Researcher: The target is CheW from Halanaerobium: MATTQERLDLDDAKNQNGKKHGQTQYIVFNIGEEEYGIEIEYTREIIKSAQITNVPNTDEHVVGVINLRGIIVPVVDLHSRFEIDQDSGSFDEDEQRTITVEVNNMLLGIQVDHIEGIVWLEEDSITPAPDVESNLRQDYLRGVCARDEDHLLILLDLEKTLFTQ

The starting binder is this nanobody: EVQLVESGGGLVQPGGSLTLSCAASGFTRSPYIMAWYRQAPGKKRELVAGILRDGDTGYMDSVKGRFTISRDNAKNSVYLQMNSLRAEDTAVYYCAAIFFSGDIELYWGQGTLVTVSS

Co-folded model of the target and the binder:
Amino acid sequence: MATTQERLDLDDAKNQNGKKHGQTQYIVFNIGEEEYGIEIEYTREIIKSAQITNVPNTDEHVVGVINLRGIIVPVVDLHSRFEIDQDSGSFDEDEQRTITVEVNNMLLGIQVDHIEGIVWLEEDSITPAPDVESNLRQDYLRGVCARDEDHLLILLDLEKTLFTQ
Amino acid sequence: EVQLVESGGGLVQPGGSLTLSCAASGFTRSPYIMAWYRQAPGKKRELVAGILRDGDTGYMDSVKGRFTISRDNAKNSVYLQMNSLRAEDTAVYYCAAIFFSGDIELYWGQGTLVTVSS
């Protein structure tokens, strides 16, 4: 996997008209049939789901914990928070992944149904959250970006999505 | 109001030992995870050890075998026994309590300084 550092170095070389400074890299994934993105700078690694240790709990948002090289990392599932039926997706269980992210000095895992890939987005192609009509709470959204005529990529604000405000 | 207060930090020589304590108050429920983090000057805060409500523990690699985390649910306290201390263990140590109630609720103490120096 190419490092984020390599791409930042290339940005310095292309500052004609300031165009390179207007792009941000996102990892794109699915919860159900919807596409979501988070900024690549928050991500640390992608793990196959077989490593999750289930723990007894009554909280529907916590799947369990993983032991990531000796560190307890909680894993969350966003289906119920996004009001998406667990059974509505078309992806096999084998496609399920956990994206580990670091937010507020805390390492967390997000369980996702499928990873589409990594994309570069122009900042001016993003519709900011206040202008977005969505079923999600508006404070979860950084914005949206049109992928094609009928498909939106929903860009998440991780801190507001995951932590009590 | 939830409040976490650390104690037990200080100056110690390499190879020495310290016990850190964290007293928690204002909880209406037991935290799902209690943990110790540390932050050395110029570095990001890092997780040192964690303990689940049921007693399962995890440690970062560099402290395994030297540090032991424990909790007393009756007292709402968490402890870190630190043995065979090294200069690289020098940091401000923070207690953390983590609840899951739809959102992640993360509470921090104010920190206690551990200095390992001859």

Numbering runs sequentially along each chain, without an antibody scheme. Where do the two meet?

Modeller: On a largely hydrophobic surface that includes target strand residues V65, I71, I72, P74, M106 and L108 and loop residues V62 and F163. The binder's CDR1 touches target V55, and CDR2 lies against V65, I72 and the backbone of G70. CDR3 stretches from target D59 to T164 and forms a salt bridge with helix residue R81. All structures and changes in binding here are predictions, not measurements.

Researcher: What does F100→G do in the binder's CDR3?

Modeller: It underperforms the start by a wide margin in silico. The phenylalanine rests against target D59, V62 and P74, whereas the glycine variant cannot be placed reliably. Removing the ring probably empties a packing site and loosens the loop. F100 stays.

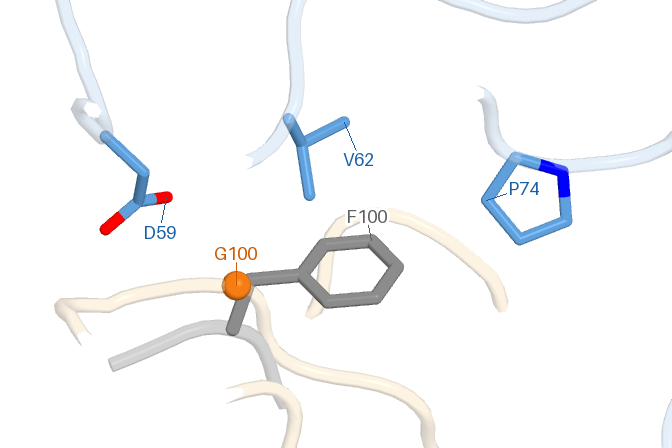
F100→G beside target D59, V62 and P74, with the old side chain gray, the new residue orange and target residues blue. Only one of the repeated predictions is pictured each time, with dashes for its possible hydrogen bonds; a bond that most other predictions lack is treated as absent in the text.

Researcher: And Y59→T, in CDR2?

Modeller: This variant underperforms the start in silico and is dropped. Binder Y59 makes a backbone-to-backbone hydrogen bond with target G70; with threonine, the binding mode is uncertain. Threonine has the same backbone groups, so that bond alone does not explain the result. The ring may help hold this segment in position.

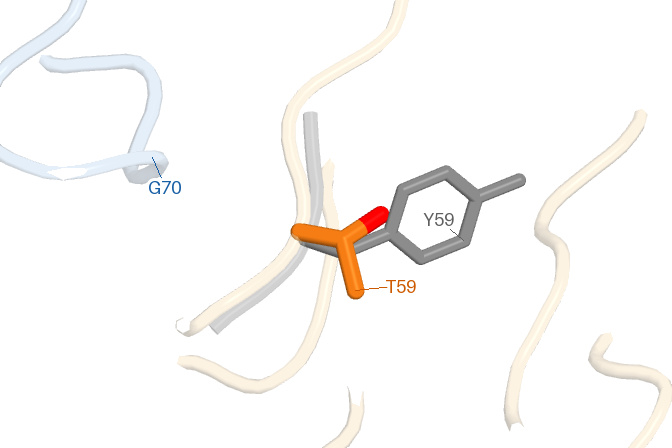
Y59→T beside target G70.

Researcher: How does G50→F fare, also in CDR2?

Modeller: It heavily underperforms the start in silico. Glycine only grazes target I72, and phenylalanine leaves no dependable model of the complex. There is probably too little room for a ring where the surfaces meet, so G50 remains.

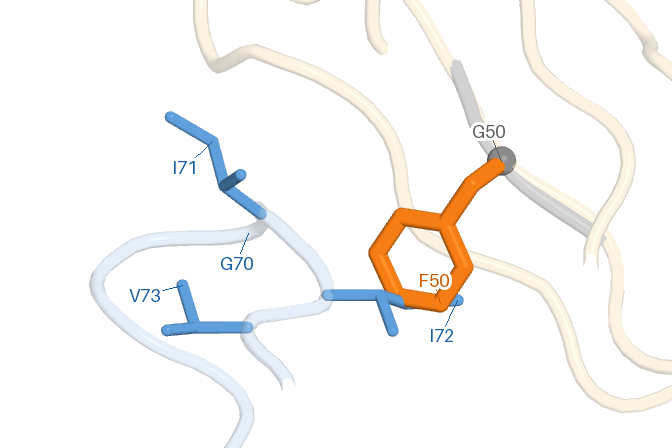
G50→F laid onto the earlier design's pose, with target G70, I71, I72 and V73.

Researcher: What about Y32→F, in CDR1?

Modeller: It outperforms the start in silico and becomes the best design so far. Tyrosine contacts target V55, while phenylalanine reaches T58, V62 and V65 as well. Elsewhere, binder I104 gains packing against target L162. Without a hydroxyl that needs water or a hydrogen-bond partner, the ring can plausibly settle further among the valines.

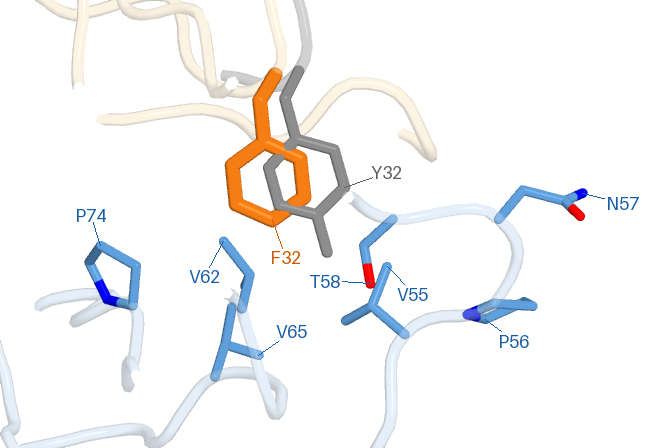
Y32→F with target residues including V55, T58, V62 and V65.

Researcher: With F32 carried forward, what does G58→L do in CDR2?

Modeller: In silico, it greatly underperforms the best design so far. Binder G58 just brushes target G70 and I72, and the leucine variant has no convincing placement. A side chain may obstruct that close approach, or the backbone may need glycine's freedom. G58 is retained.

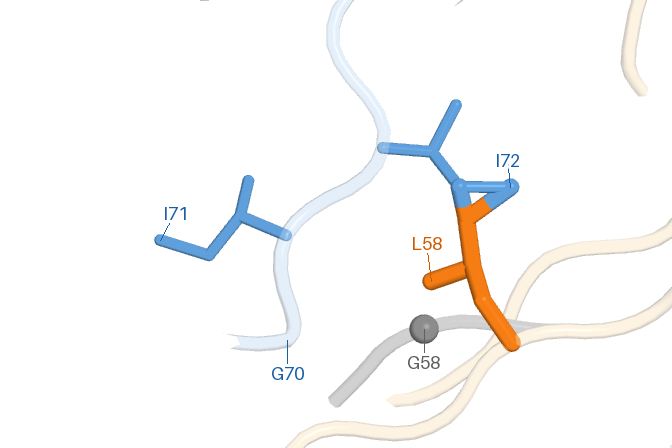
G58→L near target G70, I71 and I72.

Researcher: And F100→P, back in CDR3?

Modeller: Proline underperforms sharply in silico and is set aside. The phenylalanine here covers target V62 and P74, while the variant's contacts are too uncertain to describe. Like glycine, proline probably lacks the reach to fill this space, and it also constrains the backbone and removes its amide hydrogen.

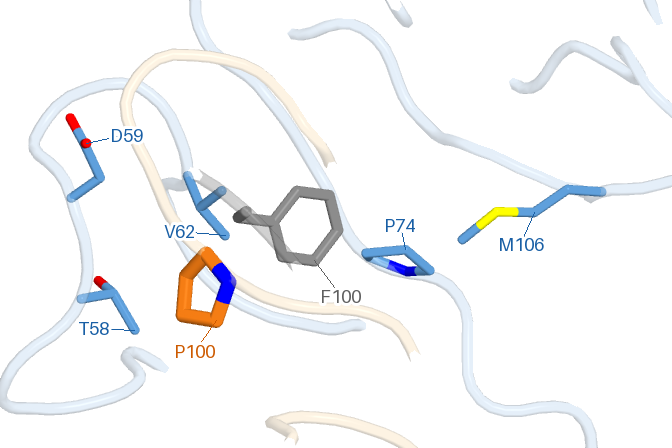
F100→P with target T58, D59, V62, P74 and M106.

Researcher: How does G58→Y compare?

Modeller: It underperforms the best design so far by a long way in silico. Glycine's faint contact with target G70 and I72 gives way to an unresolved binding mode. Aliphatic and aromatic replacements fare alike, suggesting that this CDR2 position has little tolerance for bulk. Glycine stays.

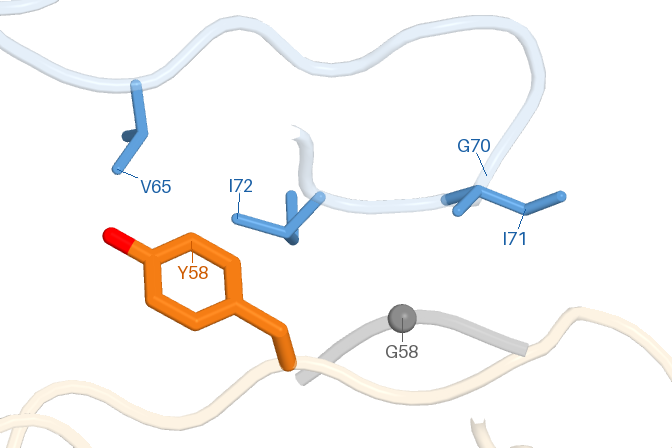
G58→Y near target V65, G70, I71 and I72.

Researcher: What happens with F32→S, in CDR1?

Modeller: Serine underperforms in silico, so F32 is kept. The ring's packing against target V55, T58, V62 and V65 disappears, and serine finds no lasting partner. Binder R45 picks up target N105, and binder L106 picks up target M106, but these apparently cannot compensate. The position seems to prefer a large, nonpolar side chain.

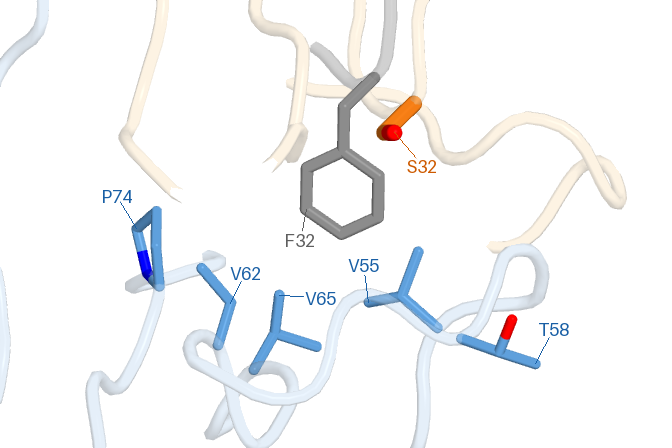
F32→S with target V55, T58, V62, V65 and P74.

Researcher: And its CDR1 neighbor, I33→E?

Modeller: This mutation outperforms in silico and joins F32 in the best design so far. Isoleucine leans on target P74, whereas glutamate only skims I72 and P74, and binder F32 now packs against P74. The contacts do not fully explain the gain. The change may let the neighboring ring seat better, but no salt bridge appears for the new charge.

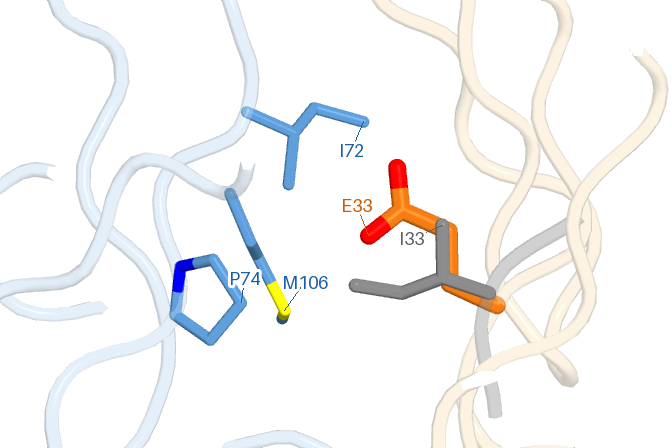
I33→E near target I72, P74 and M106.

Researcher: What does R53→S do in CDR2?

Modeller: It roughly matches the best design so far in silico, and R53 stays. Arginine donates a hydrogen bond to the backbone of target N57, while serine has no persistent contact. That bond probably adds little, perhaps because water can satisfy the same groups.

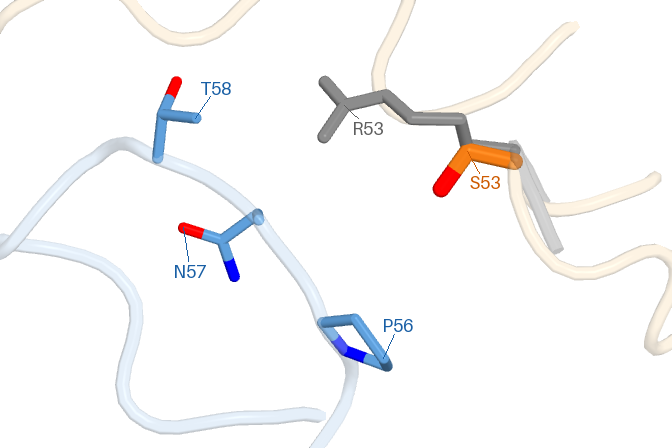
R53→S beside target P56, N57 and T58.

Researcher: How about F100→M, in CDR3?

Modeller: Methionine outperforms phenylalanine in silico and is carried forward with F32 and E33. It keeps the packing against target V62 and P74, gives up V76, and adds a backbone hydrogen bond to H61. Binder L106 also loses contact with target F163. A long, flexible, nonpolar side chain may fill the space that glycine and proline cannot, while letting the loop adjust more than a rigid ring does.

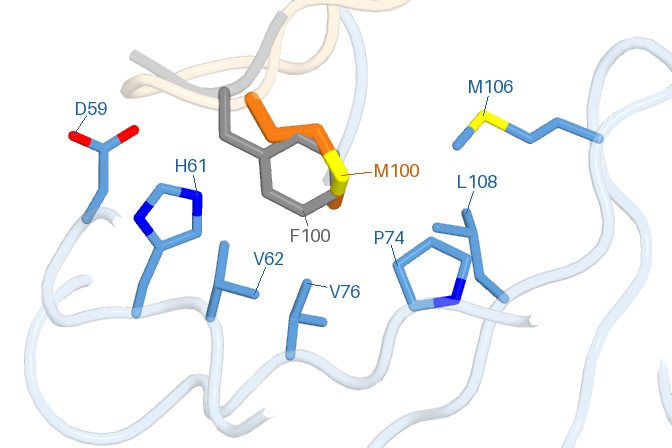
F100→M with target residues including H61, V62, P74 and V76.

Researcher: And D103→P, further along CDR3?

Modeller: The two versions are about level in silico, so D103 remains. Aspartate forms the salt bridge with target R81 and lies against F163 and T164. Proline loses the bridge, keeps that packing and adds Q165. Meanwhile, binder L106 gains target M106, and binder I104 loses its packing with target L162 and its backbone bond to T164. Gains may offset losses, but the salt bridge appears dispensable here.

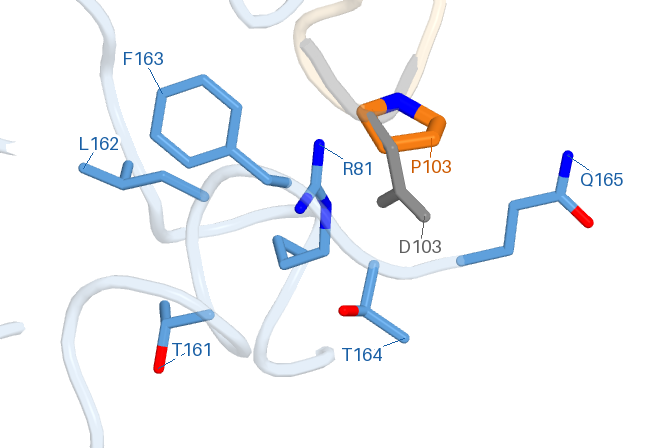
D103→P with target residues including R81, F163, T164 and Q165.

Researcher: What comes of G102→Y, in the same loop?

Modeller: It makes no clear difference in silico and is not adopted. Glycine's backbone hydrogen-bonds to target H61 and R81. Tyrosine keeps the bond to R81 and also packs against it, while binder S101 takes up a backbone bond to target H61, and binder D103 one to target T164. This glycine position seems able to accept bulk, with the loop redistributing its bonds.

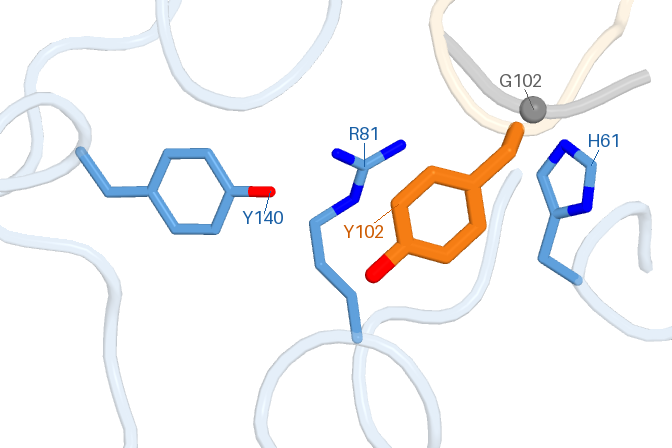
G102→Y near target H61, R81 and Y140.

Researcher: And E105→Y, also in CDR3?

Modeller: In silico, it severely underperforms the best design so far, which keeps E105. Glutamate has only a glancing contact with target T164, yet the tyrosine variant yields no trustworthy complex. The contacts do not account for so large an effect; a change in the loop's shape is one possibility.

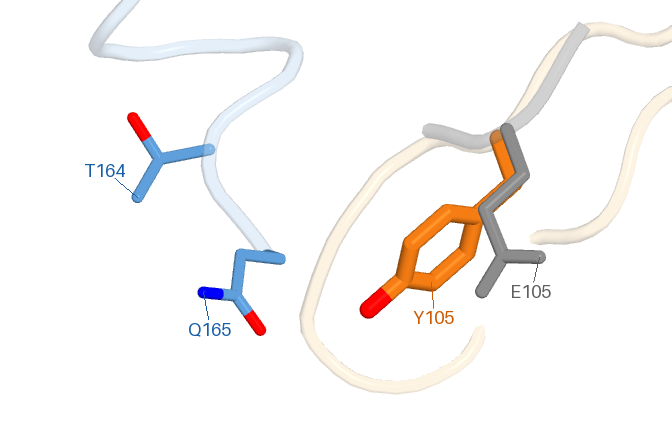
E105→Y beside target T164 and Q165.

Researcher: What does S101→T do in that loop?

Modeller: It performs on a par with the best design so far in silico, and serine stays. Both residues make a backbone hydrogen bond to target D59, and threonine also packs against it. The extra methyl group seems to be accommodated without benefit.

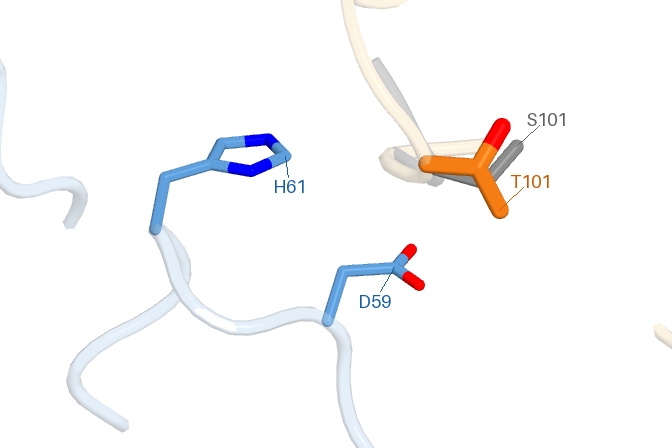
S101→T beside target D59 and H61.

Researcher: Which design is best overall?

Modeller: The Y32→F/I33→E/F100→M variant, which far outperforms the start in silico and has a confidently predicted interface. Its sequence is: EVQLVESGGGLVQPGGSLTLSCAASGFTRSPFEMAWYRQAPGKKRELVAGILRDGDTGYMDSVKGRFTISRDNAKNSVYLQMNSLRAEDTAVYYCAAIFMSGDIELYWGQGTLVTVSS

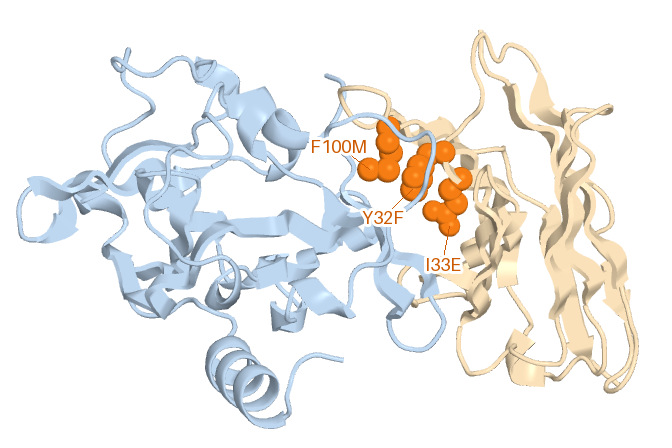
The whole final complex, with the target pale blue, the binder pale orange and the side chains of Y32→F/I33→E/F100→M as orange spheres.

Researcher: So what does this target want from a binder?

Modeller: The predictions favor nonpolar packing framed by backbone hydrogen bonds. Around target V62 and P74, they prefer a ring without a hydroxyl at binder position 32 and a long, flexible hydrophobic side chain at 100. Glutamate is favored over isoleucine at 33, for unclear reasons.

In the modelled interface, binder L47 and M60 cover target I71, binder L52 covers target V65 and I72, and binder I98 meets target M106. Binder I104 sits against target M106, L108, L162 and F163. These positions are not varied, so their ideal side chains remain open. Backbone bonds come from binder Y59, M100, S101, G102 and I104.

On the binder, the predictions argue against bulk at G50 and G58, glycine or proline at 100, serine at 32, threonine at 59 and tyrosine at 105. Positions 53, 101, 102 and 103 tolerate the replacements tried. A salt bridge can thus be expendable for predicted binding, while a glycine that hardly contacts the target can be worth keeping.